# A nanobody against an RNA polymerase sigma factor

The starting design was a nanobody that sat with all three of its binding loops against an RNA polymerase sigma factor from Planctomycetota. Every structure and effect we will discuss was predicted by a model, and none was tested at the bench.

The target sequence: MITPLESEHQKVLLRNWARGNRESGEELLRQMLPGIYGLCYRILGRDADAQDAAQETFARMCAEIRKGTEIRDVRKWAATVAMNRSIDMKRVRGREVELEPELAPAAETADPLDRIDGENLRKWMEKLPERYRVVLHHHFYMDMKPQEIAEVMKLEAGTARVLLHRAIAALRKAAGQEKGTTEP

The starting nanobody: QVQLVETGGGLVQAGGSLRLSCAASGSISSIDLMGWFRQAPGKEREFVATIELDDDHTYYADSVKGRFTISRDNGKNMVYLQMHSLKPEDTAIYYCAAAGGGFLLLGGYSDYWGQGTQVTVSS

A model of the two together, with the target as the first chain:
């Protein structure tokens, strides 16, 4: 998940990269990779396909930086490109592919019902419809507000807000069905 | 293996109304989302409206809010688009779309599409 401090650091890395600092670009892409890969995986459901879509997203970003293109918001730009590429790949592939379980270590939290950690979130999201997985990914892993989600998903802000609320409710239902409510 | 057939398109004057229907058949039990997209000549297909089949929640593009209403009968086999206050800009081929678990993103993603019905709005 991206925090506000990480987002500000990513803006600095992007600026330095645009000025010619290749190390800043490499670090920025390394920081963005889990979020972009995860987004592609929410759509494609296969590790190899998600890696390919993420790699193409970053190759396009590198090409734009070399051209001198100004990227105002690297999170939104990369999410838009990754999502478009993933959708295109899914159309070519067809509908016969089942989601593979995401290969991530299990994580334990002191109180998983009071907060959603990365491992539990991934497991519960796998049970949800694609539209909910994608909007939740933008919110939790890309640190996007509903207005930013609307821009990336080509929805109106009101629609994105409703979709996010419904997705969170579905996620809590999935978590509650698996673990139940516990007292402090 | 779902088939979608649209009906109800035609020629109408600006300010007029049309009601589009979409009949779904085949293996429809897995479908949980249905909706309408449209494509004008020389443009990309764009989102119009969707309805979630488990609780009838609806989503609309801004360009049609307040003018169009998506609805369905008591099953998963009929979805309607009631269009009022039609404008020349609404001229397009209207496609029914359906998905099980997928979301109709970027105007082009869906598990199933109909062949489309032409709506033409004259000034």
């Amino acid at each position: 998940m991206i925090t506000p401090l990480e987002s500000e650091h990513q803006k600095v890395l992007l600026r330095n990269w645009a000025r010619g600092n290749r190390e800043s670009g490499e670090e920025l892409l390394r920081q963005m990779l889990p979020g972009i890969y995860g987004l592609c995986y929410r759509i494609l459901g296969r590790d190899a396909d998600a890696q390919d879509a993420a790699q193409e997203t970053f190759a396009r970003m590198c090409a734009e930086i070399r051209k001198g293109t100004e990227i105002r918001d690297v999170r939104k730009w990369a999410a838009t490109v990754a999502m478009n590429r993933s959708i295109d790949m899914k159309r070519v592939r067809g509908r016969e592919v089942e989601l593979e379980p995401e290969l991530a270590p299990a994580a334990e939290t002191a109180d998983p019902l009071d907060r959603i950690d990365g491992e539990n979130l991934r497991k519960w999201m796998e049970k949800l419809p694609e539209r909910y997985r994608v909007v939740l990914h933008h919110h939790f892993y890309m640190d996007m507000k509903p207005q930013e989600i609307a821009e990336v998903m080509k929805l109106e802000a009101g629609t994105a807000r409703v979709l996010l609320h419904r997705a969170i409710a579905a996620l809590r239902k999935a978590a509650g069905q698996e673990k139940g409510t516990t007292e402090p | 293996q779902v088939q979608l057939v649209e009906t109800g398109g035609g020629l109408v004057q600006a300010g007029g109304s049309l009601r589009l229907s979409c009949a779904a058949s085949g293996s429809i039990s897995s479908i949980d989302l249905m909706g309408w997209f449209r494509q004008a000549p020389g443009k990309e297909r764009e989102f119009v409206a969707t309805i979630e089949l488990d609780d009838d929640h609806t989503y609309y593009a801004d360009s049609v809010k307040g003018r169009f209403t998506i609805s369905r009968d008591n099953g998963k086999n009929m979805v309607y688009l009631q269009m009022h206050s039609l404008k020349p800009e609404d001229t397009a081929i209207y496609y029914c779309a359906a998905a099980g678990g997928g979301f109709l993103l970027l105007g082009g993603y869906s598990d199933y599409w109909g062949q489309g019905t032409q709506v033409t709005v004259s000034s």

Positions are counted straight along each chain, without antibody numbering. In the binder's CDR1, D32 formed a salt bridge with target R131, and L33 leaned on the same arginine. In CDR2, E52 paired with target R131 and R166 and hydrogen-bonded to Y132, while binder D55 also paired with R166. Binder H57 rested on target V162 and R166, and binder Y59 on T159. Framework D62 made a backbone hydrogen bond with target E156, despite their like charges.

In CDR3, G101 shared a backbone hydrogen bond with target E130, and F103 lay against target R131 and M153. Binder L106 and Y109 both met target I87, with Y109 also reaching K90. Binder G108 hydrogen-bonded to target R91, and binder D111 and Y112 sat against R95.

## CDR3 and the target's helices

Round 1 changed L to S at position 105, and predicted affinity fell steeply. The leucine had made no lasting contact, yet the serine variant could not be placed reliably on the target. The loop may have needed a hydrophobic residue here, but the contacts did not explain the loss.

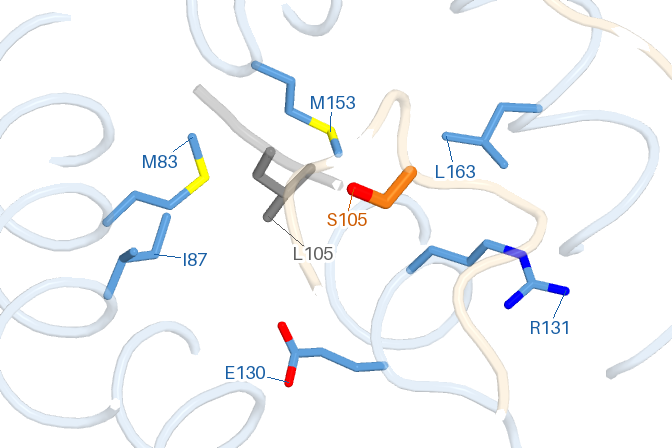
L to S at position 105, overlaid on the parent's pose, with the old side chain gray, the new one orange, and target residues including M83, I87 and M153 blue. These views use one predicted model apiece and draw its polar contacts as dashes; only those that persist from model to model count as bonds in the text.

With F to S at position 103 and Y to S at position 109, the modelled hold on the target loosened greatly in round 2. No dependable pose remained. Small, polar serines presumably could not replace the rings that had covered target R131, M153, I87 and K90, though the two losses could not be separated.

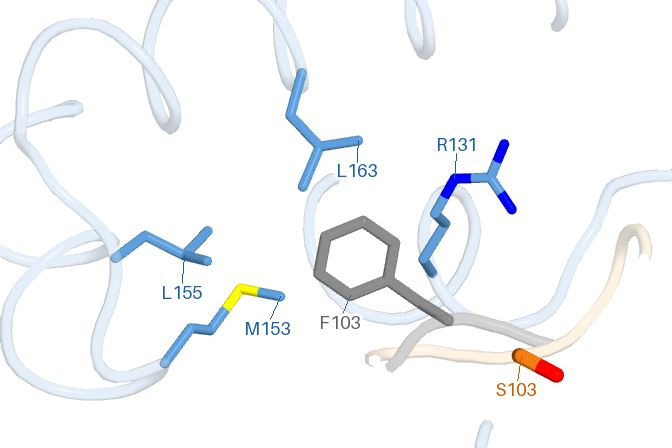
F to S at position 103, with target R131, M153, L155 and L163.

In round 3, upon changing L to R at position 106 and Y to R at position 112, the complex was predicted to form far less readily. The old side chains had rested on target I87 and R95, respectively, and the variant had no clear placement. Positive charge plausibly suited neither a hydrophobic neighbour nor another arginine.

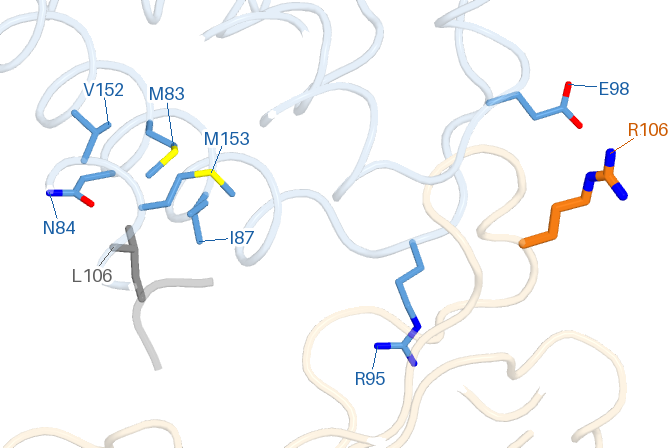
L to R at position 106, overlaid on the parent's pose, with target M83, I87, R95 and M153.

Round 4 swapped F to G at position 103 and L to F at position 105, leaving a stronger predicted binder. G103 gave up the old ring's packing and only grazed target K90 and E130. Position 105, previously without a steady partner, now nestled among target I43, M83, I87, V134 and M153, alongside E130 and R131. The new ring seemed to have found a hydrophobic pocket, perhaps helped by glycine's flexibility. Both substitutions passed into the parent, the best design so far.

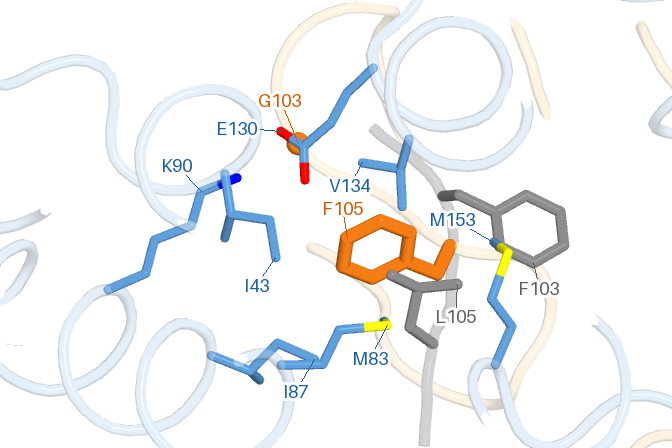
L to F at position 105 and F to G at position 103, with target I43, M83, I87, V134 and M153.

## The loops around the pocket

When round 5 changed L to F at position 33 and Y to Q at position 109, computed affinity dropped sharply. In the parent, L33 had lain on target R131, while Y109 touched target I87 and hydrogen-bonded to K154. The variant's position was too uncertain to interpret, so either added bulk at 33 or the missing ring at 109 could have been responsible.

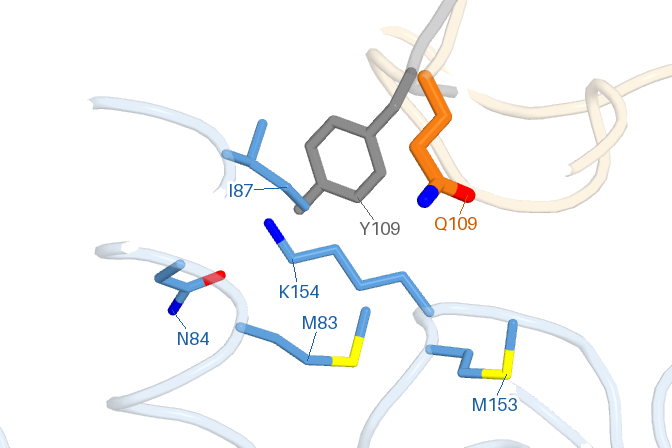
Y to Q at position 109, overlaid on the parent's pose, with target I87, M153 and K154.

With Y to D at position 59 and G to A at position 103, the predicted grip became much looser in round 6. Y59 had covered target T159 and V162 and hydrogen-bonded to R166, whereas G103 had made only glancing contact. No trustworthy pose emerged. Aspartate may have been too short to replace the ring, or alanine may have restricted the loop.

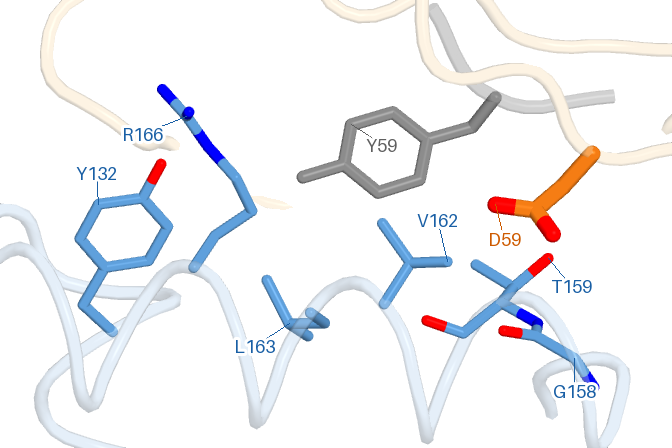
Y to D at position 59, with target T159, V162, L163 and R166.

Round 7 changed L to I at position 104 and G to P at position 107, and the modelled complex formed much less readily. L104 had only brushed target R131, and G107 had skimmed target M153 through L155. The variant found no convincing placement. Isoleucine and proline both narrow the backbone's options, so loop shape was a possible cause.

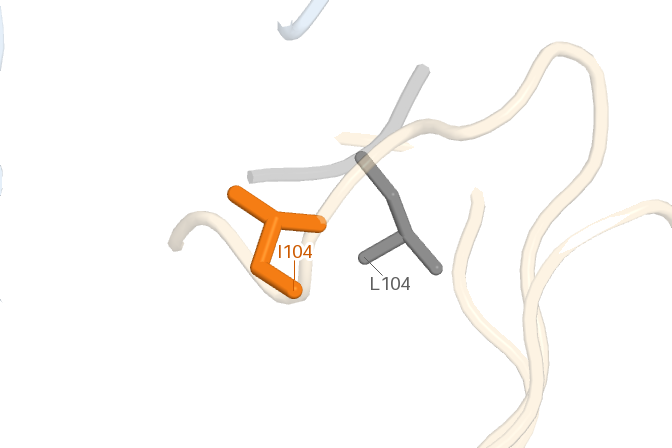
L to I at position 104, overlaid on the parent's pose, with no target residue near enough to draw.

Swapping L to Y at position 106 in round 8 made the nanobody a stronger binder in the prediction. The leucine had hovered near target L155, T159 and L163. The tyrosine instead occupied the pocket of I43, M83, I87, V134 and M153 and hydrogen-bonded to target E130. A ring with a polar tip apparently suited this greasy site with an acid at its edge.

Binder F105 now reached target T159, Y109 gained packing on target R91, and binder D54 took over from D32 in pairing with R131. This design became the parent.

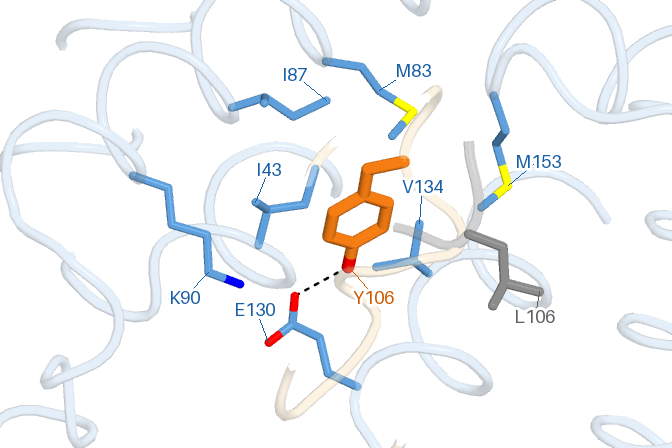
L to Y at position 106, with the old binder overlaid on the new pose, among target I43, M83, I87, E130, V134 and M153.

## Around target E130 and R131

In round 9, where L was changed to Y at position 33, expected affinity fell a long way. The tyrosine kept the packing on target R131 and even added a hydrogen bond to it. However, binder E52 and D55 both lost their salt bridges to target R166, and F105 left T159. One local gain seemed to have unsettled the wider interface.

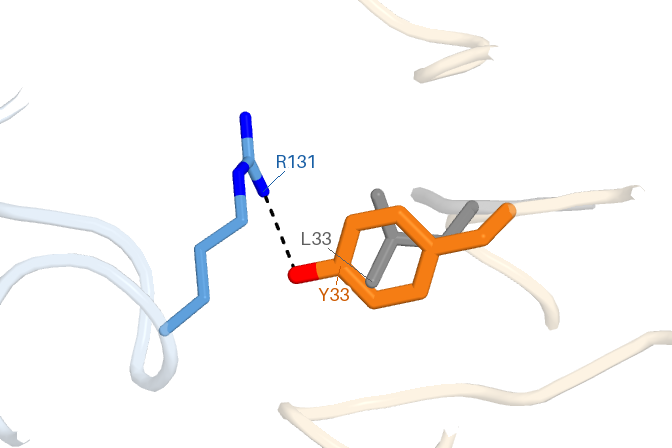
L to Y at position 33, beside target R131.

With T to E at position 58 and G to L at position 102, the computed hold loosened in round 10. Position 58 had no steady partner before or after. G102 had scarcely met target E130 and R131, whereas leucine pressed on both and reached I43, I87 and V134. Binder Y106 gained a hydrogen bond to target N84 but lost its bond to E130 and its contact with I43, suggesting competition for the pocket.

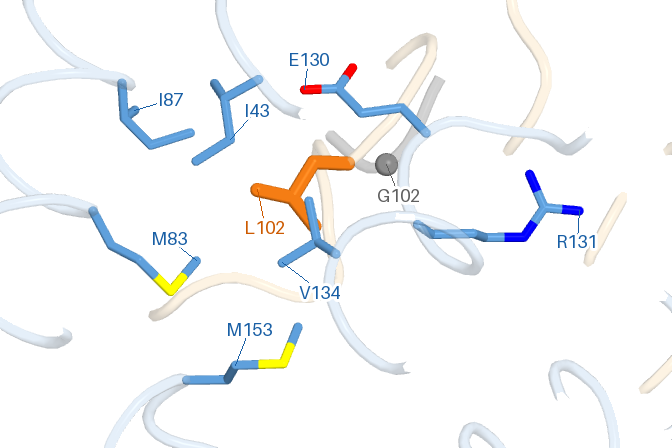
G to L at position 102, with target I43, I87, E130, R131 and V134.

Upon changing D to A at position 32 and G to D at position 102 in round 11, the complex was expected to form far less readily. Position 32 only grazed target R131 either way. D102 gained a salt bridge to target K90 but lay against the negatively charged E130, and binder D54 lost its bridge to R131. Repulsion was a plausible cause, although neither substitution was tested alone.

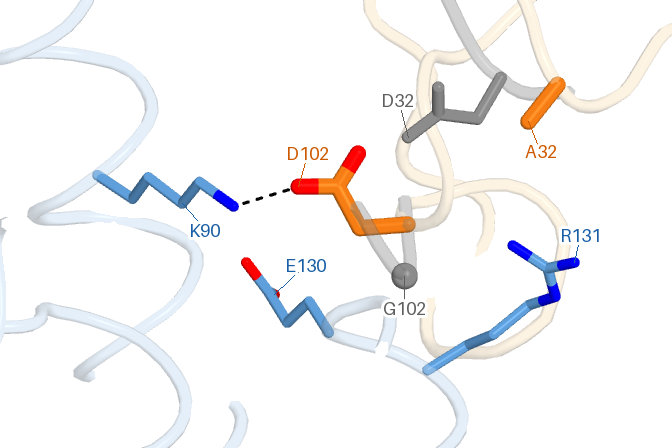
G to D at position 102 and D to A at position 32, with target K90, E130 and R131.

## CDR3 along target I87 to R95

Round 12 swapped Y to E at position 109 and D to Q at position 111, leaving a far weaker predicted binder. E109 still touched target I87 and replaced the ring's packing on R91 with a salt bridge. Q111 lost the aspartate's bridge to target R95. The pose shifted too, and binder F105 came off target L163. The new charge pair apparently could not repay those losses.

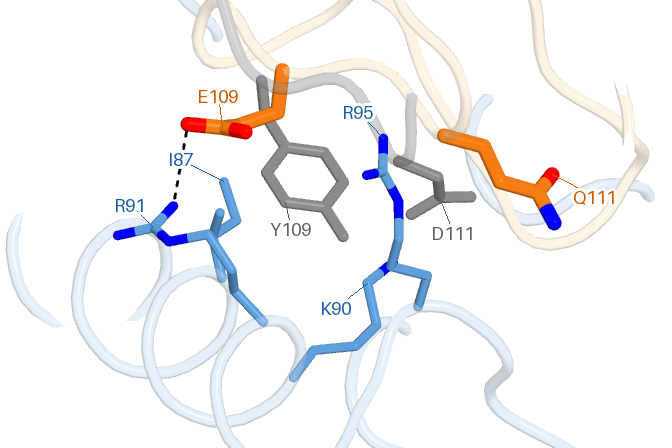
Y to E at position 109 and D to Q at position 111, with target I87, K90, R91 and R95.

When round 13 changed G to H at position 102 and Y to R at position 106, modelled affinity plunged. The variant could not be positioned with any certainty. Trading the ring in the hydrophobic pocket for a charge was a likely problem, though histidine may also have crowded the space near target E130.

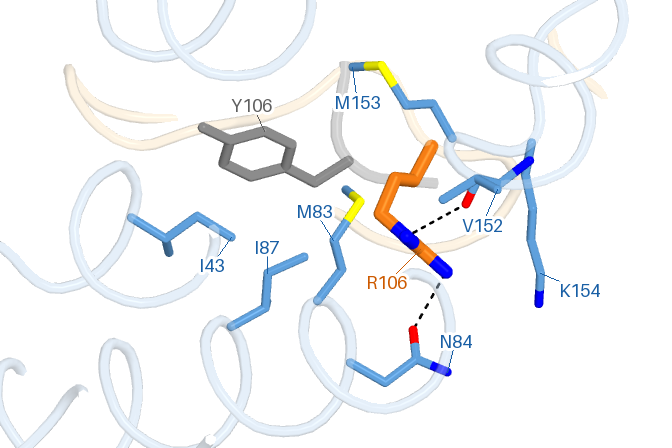
Y to R at position 106, with target I43, M83, I87 and M153.

## CDR2 and its surroundings

With T to E at position 58 alone, the predicted hold was essentially unchanged in round 14. Neither side chain engaged the target steadily, and the parent was kept. This pointed to the leucine at 102 as the source of the loss in round 10.

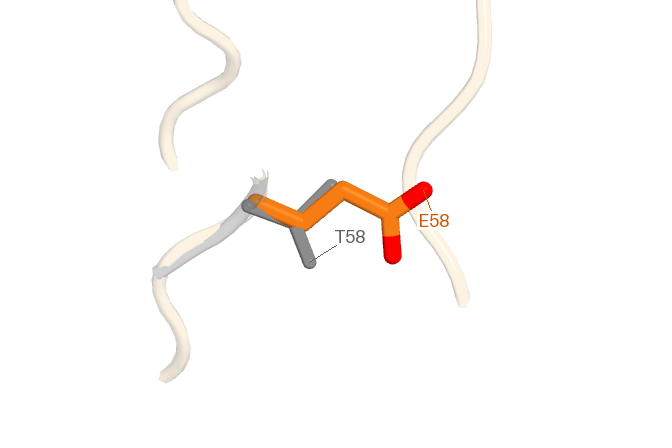
T to E at position 58, with no target residue near enough to draw.

Round 15 combined D to E at position 55 with T to E at position 58, and the computed complex formed more readily. Position 55 gave up its salt bridge to target R166 and only brushed R131 and Y132, while the previously idle position 58 gained a backbone hydrogen bond to R166. Binder E52 now packed against target Y132, and H57 hydrogen-bonded to it. Binder Y59 traded its hydrogen bond with R166 for packing, E52 lost its bridge to that arginine, and Y106 lost touch with target I43.

Since E58 alone had been neutral, this reseating probably needed E55, by itself or in partnership. Both substitutions were carried forward.

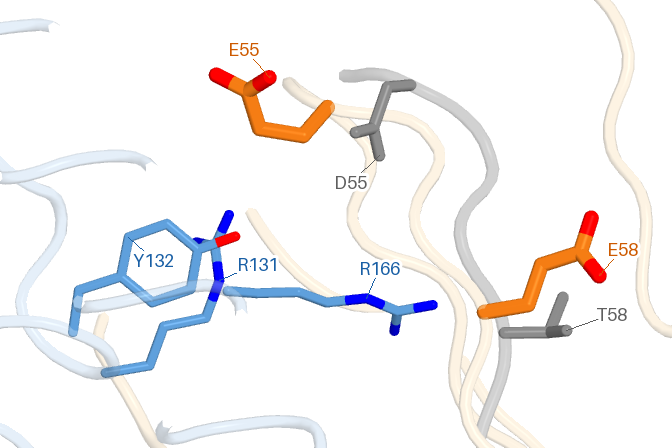
D to E at position 55 and T to E at position 58, with target R131, Y132 and R166.

## Beside target E130 and E96

Swapping G to N at position 102 in round 16 gave a weaker binder in the model. The parent's glycine had made a backbone hydrogen bond to target E130. Asparagine instead pressed against E130 and R131, and binder Y106 lost contact with target V134. As with the other replacements here, a side chain seemed to get in the way.

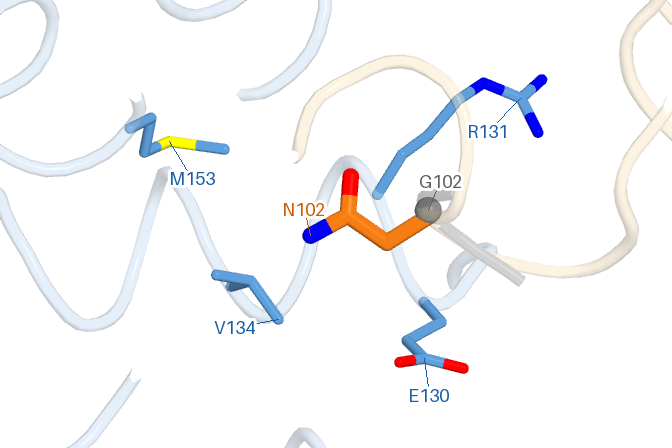
G to N at position 102, with target E130, R131, V134 and M153.

In round 17, where S was changed to T at position 30, predicted affinity was about the same. A faint contact with target E96 disappeared, and binder D32 regained its salt bridge with R131 to no clear benefit. The parent was retained.

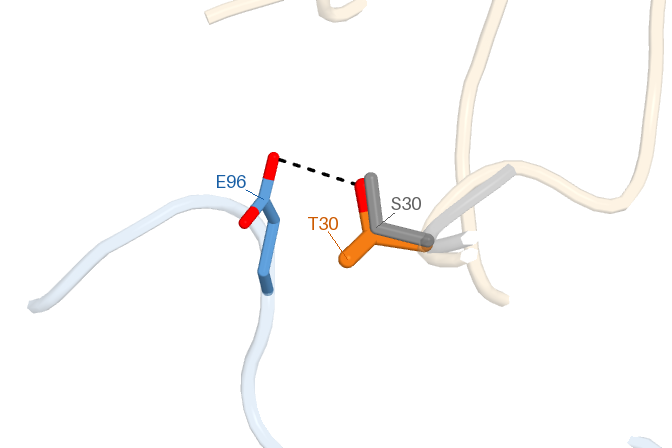
S to T at position 30, near target E96.

## What this target wants from a binder

The best design came from round 15, and its predicted binding was far better than the start's. It carried D to E at position 55, T to E at 58, F to G at 103, L to F at 105 and L to Y at 106.

Its sequence: QVQLVETGGGLVQAGGSLRLSCAASGSISSIDLMGWFRQAPGKEREFVATIELDEDHEYYADSVKGRFTISRDNGKNMVYLQMHSLKPEDTAIYYCAAAGGGGLFYGGYSDYWGQGTQVTVSS

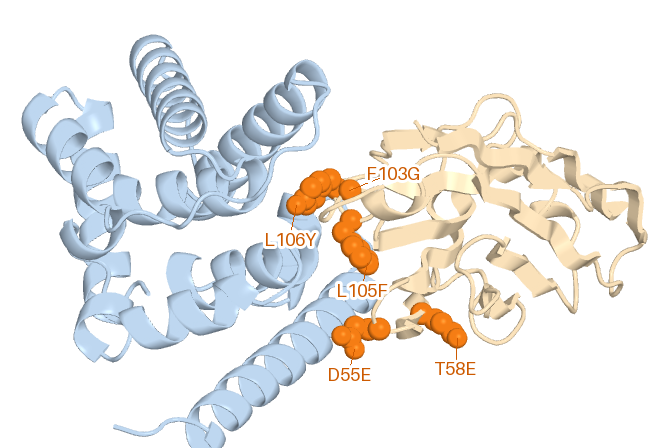
The whole final complex, with the target pale blue, the binder pale orange and side chains that differ from the start as orange spheres.

The predictions favored aromatic rings in CDR3. Binder Y106 filled the pocket of target M83, I87, V134 and M153 while hydrogen-bonding to E130. Binder F105 covered target R131, L155, T159 and L163, and binder Y109 lay on I87 and R91. Glycine was preferred at 102, and possibly at 107, where the backbone bonded to target E130 and M153, respectively.

On the polar side, the favored design met target R131 with acids at 52 and 54 and a leucine at 33. Binder E52 and H57 engaged target Y132, while H57, the ring of Y59 and a backbone hydrogen bond from E58 held R166.

The predictions argued against a side chain at 102, a ring at 33 and serine at 105. Arginine at 106, proline at 107, and removing the rings at 59 or 109 also fared poorly, though always alongside another substitution. An added hydrogen bond or salt bridge was no guarantee of better predicted binding, especially when the neighbouring rings lost their packing.